Biochemist: How does a binder grip a surface where charged side chains, which favor water, lie among greasy ones? That is the problem on this patch of strands, loops and helix in a cyanobacterial PEP-utilising enzyme mobile domain-containing protein.

The target sequence: MEGSILVMTQLGSTDGVEGPFILVVPYTDAGWAPLLARAKGLIAEVGGRLSHGAIIAREYGIPAVMDVTQATQRLHTGQWVRLDGQTGRVEVLDPPAP

The starting nanobody: QVQLVETGGGLVQAGGSLRLSCAASGRTSSIASMAWFRQAPGTEREFVALITYDGDTNYADSVKGRFVISRDNDKNMAYLQMNSLKSEDTAIYYCGATRIFSSEYLISPSEYAYWGQGTQVTVSS

Structure prediction before any mutation:
């Protein structure tokens, strides 16, 4: 699955967030649930495939990649990525051609 | 686009040391891990060592304890310190960079999008 990422290091205003996005966060908990309901994918710095974030992503039917060390420092809002929840991989791509 | 340039190869006697350097330029923010692979004549390109962005390392069994990989993220450099060199270490050494972020080590050449031109290391007896 491919898409544009939104990096958030803490819960805050989502003003100006438009369209579907892949969420990149340090961790997830119940407070993130409303934003996760809007996301088309999840990338988190901490957690395994049985973590709270992975379970929530499965319930929302979105792919998730957990345990991506320093994801919020290395990935930047607006980057285009390919997310593979089964292999646990995030690949940074060139933006799609118009 | 990322360009990689290896330096530091050469001729060295068995038991000696060399330090390889790999400089990355271009869109370096897409680099997740950097690695060294090597290829001797008549063989496939084989994994030597990798280092993740956060400094975690993994080594092929054949070089473990003799080679040390390091990186400087601010300079987009990776280094391979090769100690106690043996004749079987003779190969062209390639620096590779992957754009795949994963919790697993990426030891296959097919997982690396960017490659340098290689630097020859020759270990004489």
């Amino acid at each position: 699955m491919e898409g544009s990422i939104l990096v958030m290091t803490q819960l805050g205003s989502t003003d100006g967030v438009e369209g579907p996005f892949i969420l990149v966060v340090p961790y997830t908990d119940a407070g993130w649930a409303p934003l996760l309901a809007r996301a088309k994918g999840l990338i988190a710095e901490v957690g395994g495939r049985l973590s709270h974030g992975a379970i929530i992503a499965r319930e929302y039917g979105i792919p998730a990649v957990m345990d991506v060390t320093q994801a919020t420092q290395r990935l930047h809002t607006g980057q285009w990525v390919r997310l593979d929840g089964q292999t646990g991989r995030v690949e940074v791509l060139d933006p799609p051609a118009p | 686009q990322v360009q990689l340039v290896e330096t530091g190869g050469g001729l060295v006697q068995a038991g000696g040391s060399l330090r390889l350097s790999c400089a990355a330029s271009g869109r370096t923010s897409s680099i997740a891990s950097m690695a060294w692979f090597r290829q001797a004549p008549g063989t496939e390109r084989e994994f030597v060592a990798l280092i993740t962005y956060d400094g975690d390392t993994n080594y092929a069994d054949s070089v473990k304890g003799r080679f040390v990989i390091s990186r400087d993220n601010d300079k987009n450099m990776a280094y391979l310190q090769m100690n106690s060199l043996k004749s079987e270490d003779t190969a062209i050494y390639y620096c590779g960079a992957t754009r795949i972020f994963s919790s697993e080590y990426l030891i296959s050449p097919s997982e690396y999008a960017y490659w340098g031109q290689g630097t020859q290391v020759t270990v004489s007896s």

Structural biologist: Every structure and binding outcome here comes from computation, not experiment. Numbering runs sequentially along each chain, without an antibody scheme, and all substitutions are in the nanobody. Each design is compared with the parent sequence, the best so far. The starting one has no reliable pose.

Biochemist: True or false: Arg99→Leu in CDR3 boosts predicted affinity.

Structural biologist: True, and it joins the parent sequence. A pose emerges, with Leu99 hydrogen-bonded backbone to backbone with the target's Val92. An uncharged side chain probably settles more easily beside that greasy strand residue.

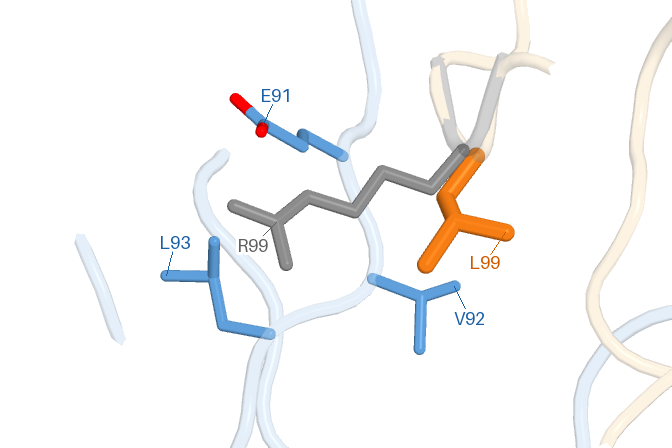
Arg99→Leu near the target's Glu91, Val92 and Leu93, with the old side chain gray, the new one orange and target residues blue. Each close-up shows one of several predicted models, with close polar atoms joined by dashes; the discussion ignores those that don't recur across predictions.

Biochemist: Does Ile100→Pro, next door, lose or gain affinity?

Structural biologist: It loses heavily in the prediction. Ile100 rests against the target's Arg89 and Glu91; proline gives no dependable pose. Its ring may distort the backbone that pairs with the target strand.

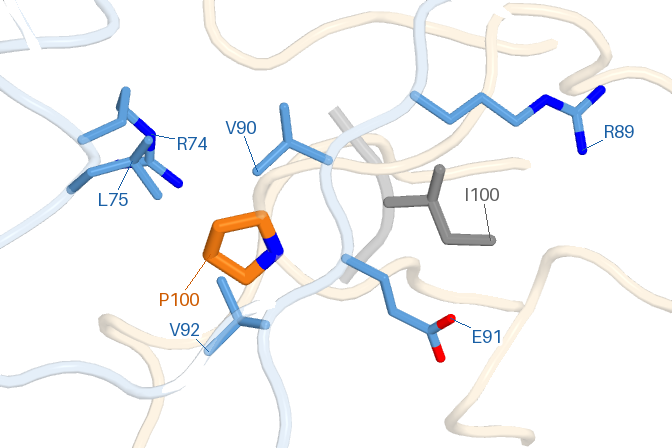
Ile100→Pro overlaid on the earlier pose, near the target's Arg89, Val90 and Glu91.

Biochemist: What would you expect from Leu99→Lys?

Structural biologist: Much weaker predicted binding. The pose that pairs Leu99 with the target's Val92 becomes uncertain. As with arginine, a long, positive side chain seems unwelcome.

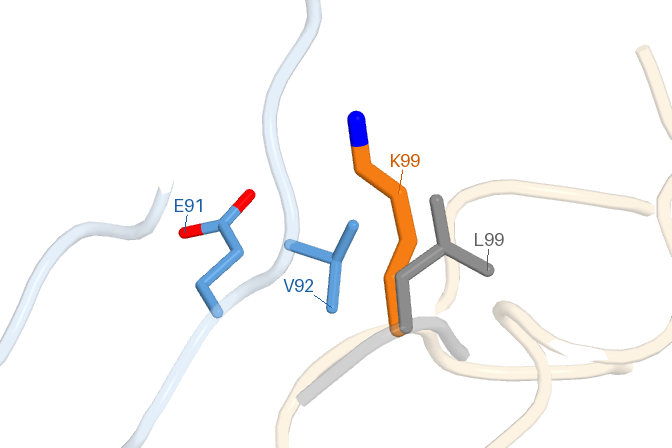
Leu99→Lys near the target's Glu91 and Val92.

Biochemist: Would Leu99→His bind less well than the parent sequence?

Structural biologist: Yes, the model says so. Histidine keeps the backbone bond to the target's Val92 and even packs against it, so contacts don't explain the loss. Its polarity may be the cost.

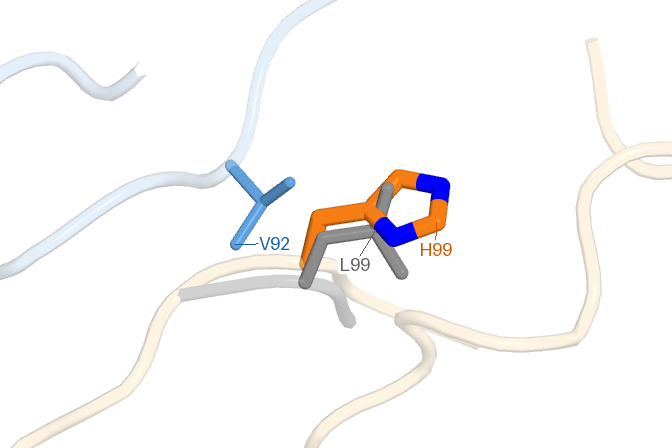
Leu99→His beside the target's Val92.

Biochemist: Explain whether Phe101→Gln in CDR3 gains or loses affinity.

Structural biologist: Computed affinity falls sharply. Phe101 nestles among the target's Arg74, Leu75 and Val92 while its backbone bonds to Val90. Glutamine yields no settled pose, perhaps because a polar amide replaces a greasy ring poorly.

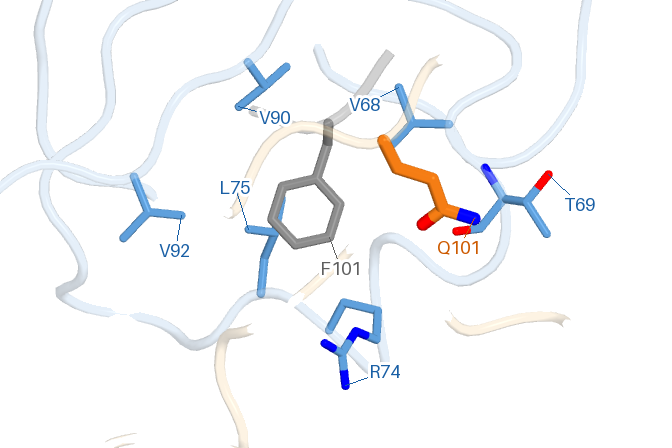
Phe101→Gln overlaid on the earlier pose, among the target's Val68, Arg74, Leu75, Val90 and Val92.

Biochemist: Would Phe101→Trp bind more weakly or more strongly?

Structural biologist: Far more weakly, by prediction, again without a trustworthy pose. Being aromatic is apparently insufficient; the larger ring may not fit phenylalanine's niche.

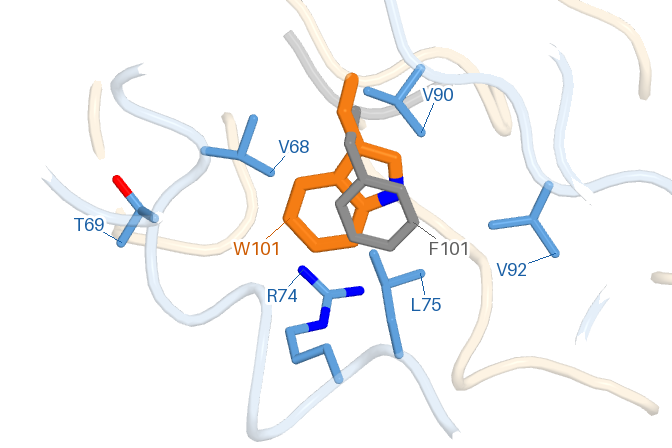
Phe101→Trp among the target's Val68, Arg74, Leu75, Val90 and Val92.

Biochemist: True or false: Asp54→Ala in CDR2 raises affinity.

Structural biologist: False; predicted affinity drops. Asp54 lies against the target's loop residue Thr69, and with alanine the pose is doubtful. A methyl group may offer too little there.

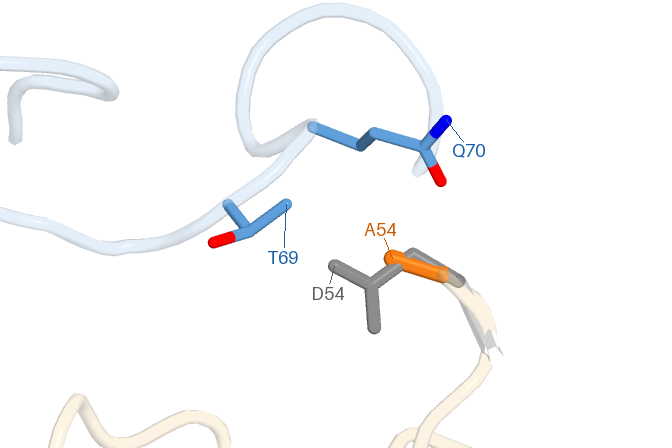
Asp54→Ala near the target's Thr69 and Gln70.

Biochemist: Is Ser30→Lys in CDR1 a loss or a gain?

Structural biologist: A large predicted loss. Ser30 only grazes the target's Gln79 and Val92, yet lysine leaves no credible pose. Such light contact explains little, though added bulk or charge could interfere.

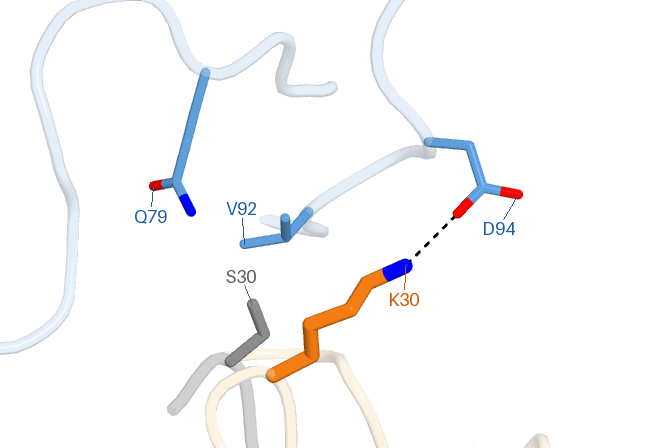
Ser30→Lys near the target's Gln79, Val92 and Asp94.

Biochemist: What, if anything, should Thr98→Ser in CDR3 do?

Structural biologist: It is expected to strengthen binding, and it is carried forward. Neither residue steadily contacts the target, so dropping the methyl presumably lets the loops shift. The binder gains hydrogen bonds from Ser29 to the target's His76, Ser30 to the Arg74 backbone, and Tyr53 to Gln70. It gives up Phe101's packing on Val92 and Ser102's bond to the Gly88 backbone.

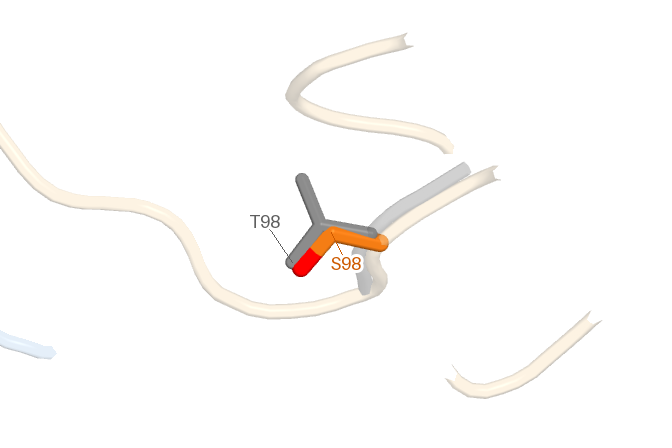
Thr98→Ser, with no target residue close enough to draw.

Biochemist: Would Ser102→Thr + Ser103→Lys, both in CDR3, bind less well?

Structural biologist: No, the pair is predicted to bind better, and both enter the parent sequence. Thr102 brushes the target's Gly88 and Arg89, as serine does, plus Thr87. Ser103 has no stable contact, whereas Lys103 forms a salt bridge with the target's Asp67 and bonds to its backbone. The binder's Ser30 loses its Arg74 bond, and Tyr53 its hold on Gln70. Charge pairing is a plausible benefit, but neither substitution is tested alone.

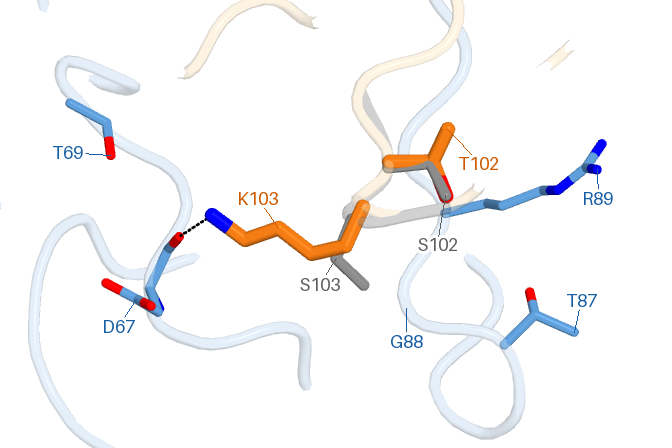
Ser102→Thr + Ser103→Lys near the target's Asp67, Thr69, Thr87, Gly88 and Arg89.

Biochemist: Explain how Ile100→Leu affects affinity.

Structural biologist: Modelled affinity falls. Leucine still lies on the target's Arg89 and Glu91, but the binder's Glu111 loses its salt bridge to Arg89. Isoleucine's shape may help position that arginine.

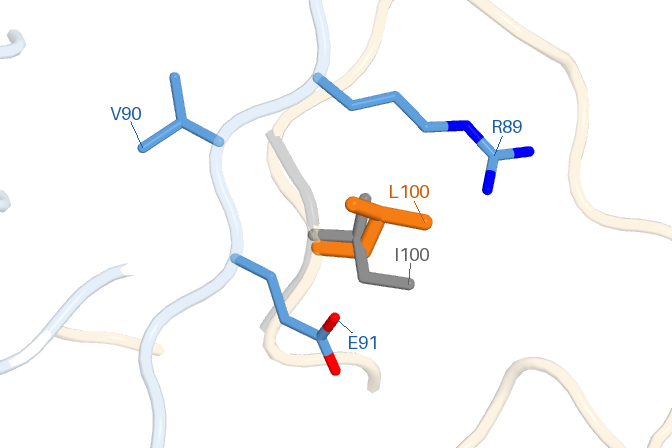
Ile100→Leu beside the target's Arg89, Val90 and Glu91.

Biochemist: Is Asp54→Tyr weaker or stronger?

Structural biologist: Neither; the predictions are roughly equal, so aspartate stays. It now only skims the target's Thr69, and tyrosine makes no lasting contact. Negative charge seems dispensable in this parent sequence.

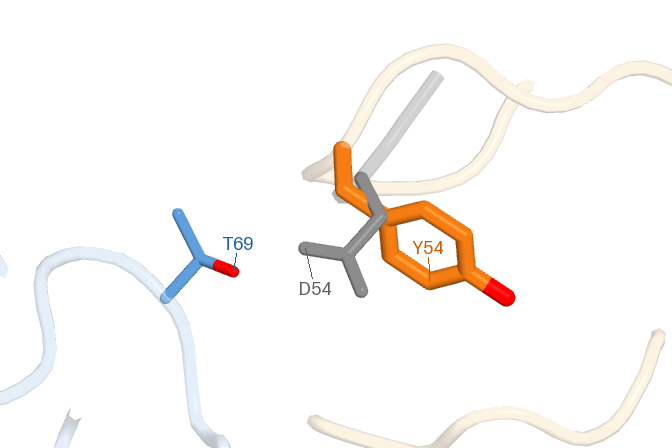
Asp54→Tyr near the target's Thr69.

Biochemist: True or false: Leu99→Ile + Ile100→Val boosts affinity.

Structural biologist: False; computed affinity goes down. Position 99 keeps its backbone bond to the target's Val92 but packs on Glu91 instead, while Val100 retains isoleucine's partners. The binder's Asp54 gains packing on Thr69 and Lys103 a bond to it, but Ser29 loses its bond to His76. Neither substitution can be blamed individually.

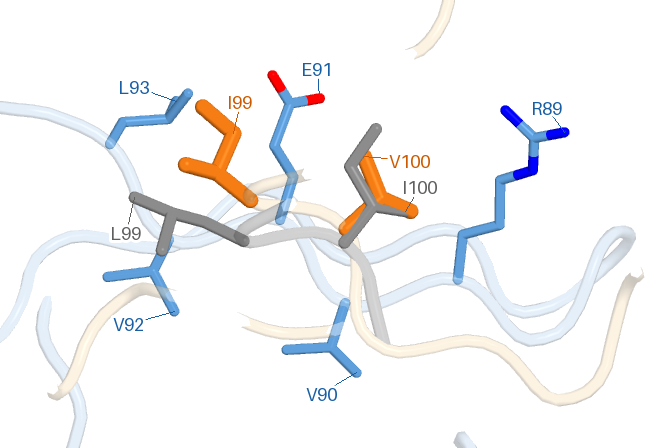
Leu99→Ile + Ile100→Val along the target's Arg89 to Leu93.

Biochemist: Does Tyr53→Val in CDR2 lose or gain?

Structural biologist: Predicted affinity holds about level, and tyrosine stays. It covers the target's Val68, Thr69 and Arg74; valine keeps only Arg74. The binder's Ile31 gains a backbone bond to Arg74 and Phe101 packs on Val68, but its Arg71 nears the like-charged Arg74. These changes may cancel.

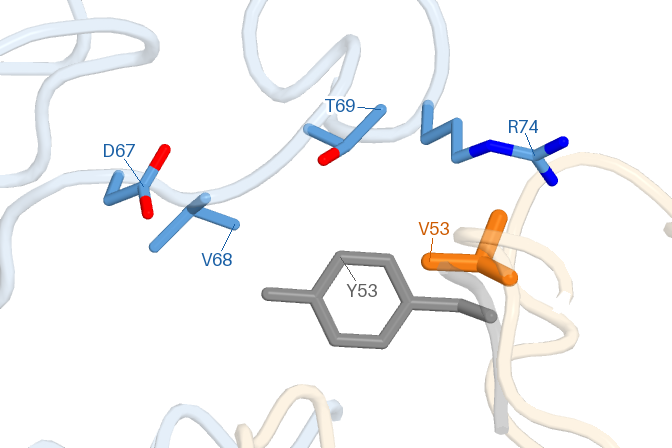
Tyr53→Val near the target's Asp67, Val68, Thr69 and Arg74.

Biochemist: What would you expect of Tyr53→Ser?

Structural biologist: Weaker binding, according to the model. Tyrosine's broad packing shrinks to a faint touch on the target's Arg74. Since valine is tolerated, some nonpolar bulk against arginine's hydrocarbon stem probably matters.

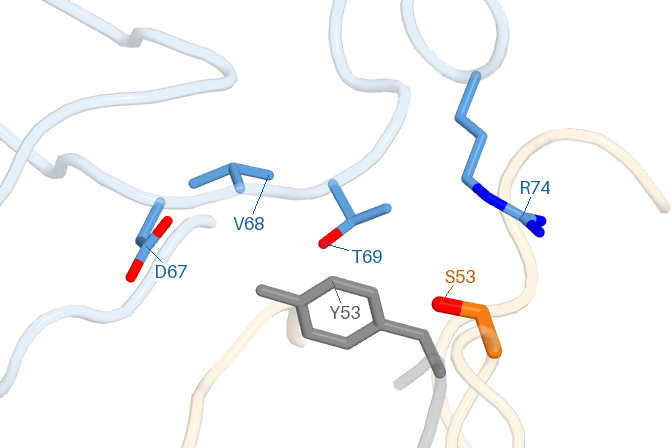
Tyr53→Ser near the target's Asp67, Val68, Thr69 and Arg74.

Biochemist: Would Leu99→Phe + Ile100→His bind less well?

Structural biologist: Yes, far less well in the prediction. No convincing pose remains to preserve contact with the target's Arg89, Glu91 and Val92. Rings may crowd this strand, though either substitution could be responsible.

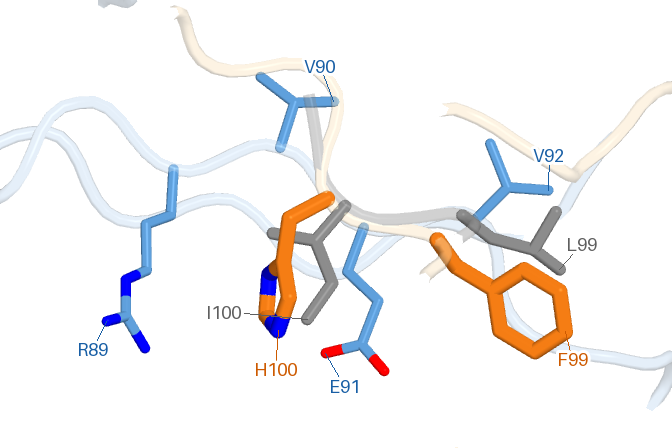
Leu99→Phe + Ile100→His along the target's Arg89 to Val92.

Biochemist: Explain whether Ile31→Leu in CDR1 gains or loses.

Structural biologist: It gains predicted affinity and joins the parent sequence. Ile31 scarcely meets the target's Arg74, whereas Leu31 hydrogen-bonds to it through its own backbone. The binder's Ser30 and Tyr53 recover their bonds to the Arg74 backbone and Gln70. Moving the side chain's branch outward may let the loop seat better.

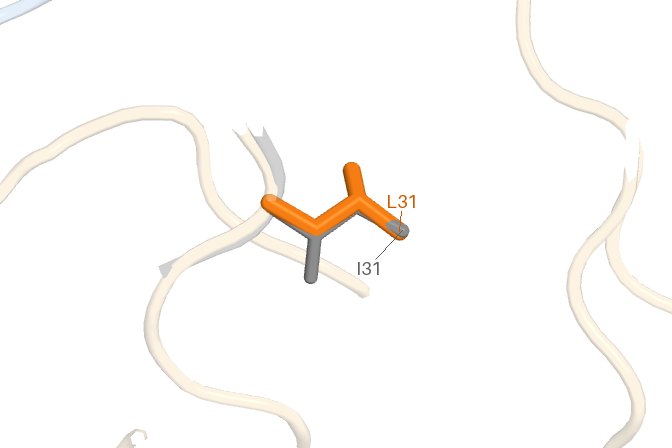
Ile31→Leu, with no target residue close enough to draw.

Biochemist: Would Asp54→Ser bind more weakly or more strongly?

Structural biologist: More weakly, the prediction says. Asp54 now hydrogen-bonds to the target's Thr69, which the shorter serine hardly reaches. That bond may help, but tyrosine's earlier tolerance suggests it is not the whole explanation.

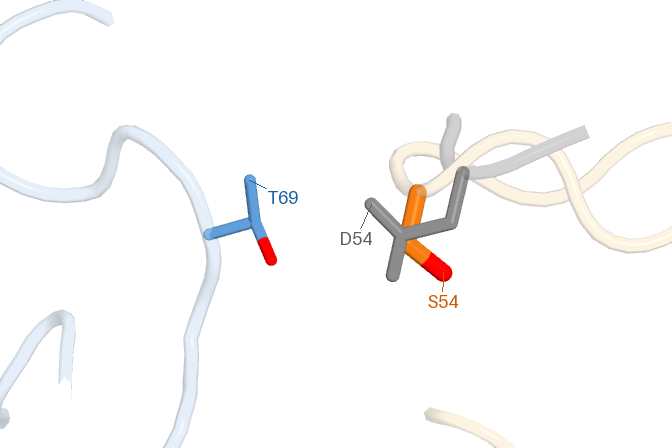
Asp54→Ser near the target's Thr69.

Biochemist: Which design is best overall?

Structural biologist: The one carrying Ile31→Leu + Thr98→Ser + Arg99→Leu + Ser102→Thr + Ser103→Lys. It has a confidently modelled interface and is predicted to bind far better than the start.

Its sequence: QVQLVETGGGLVQAGGSLRLSCAASGRTSSLASMAWFRQAPGTEREFVALITYDGDTNYADSVKGRFVISRDNDKNMAYLQMNSLKSEDTAIYYCGASLIFTKEYLISPSEYAYWGQGTQVTVSS

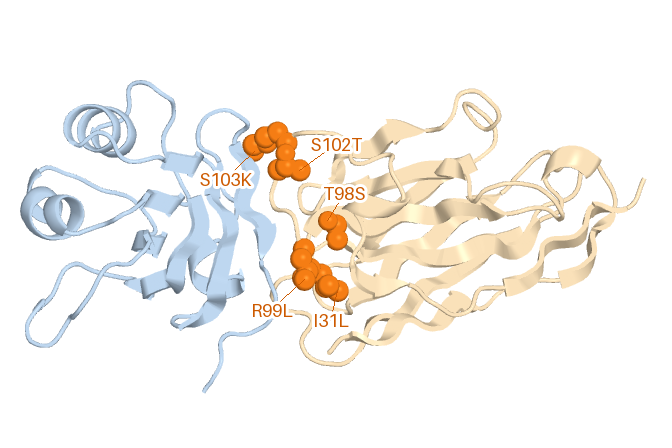
The final complex, with the target pale blue, the binder pale orange and side chains that differ from the start as orange spheres.

Biochemist: So what does this target want from a binder?

Structural biologist: The predictions favor a CDR3 that pairs its backbone with the target's Val90 and Val92, using closely fitted nonpolar side chains. Leu99 lies on Val92, Ile100 on Arg89 and Glu91, and Phe101 among Val68, Arg74, Leu75 and Val90. Nearby, the binder's Glu104 and Glu111 form salt bridges with Arg89, and Lys103, introduced with Thr102, bonds to the Asp67 backbone.

Around that core, they favor small polar residues at binder positions 29 and 30, bonding to the target's His76, Gln79 and Arg74 backbone. Leu31 and Ser98 seem to help seat the loops, while tyrosine or valine at 53 covers Arg74, and aspartate at 54 reaches Thr69, though tyrosine is tolerated there.

They disfavor positive or polar side chains at binder position 99, proline or even leucine at 100, glutamine or tryptophan at 101, lysine at 30, serine at 53, and alanine or serine at 54.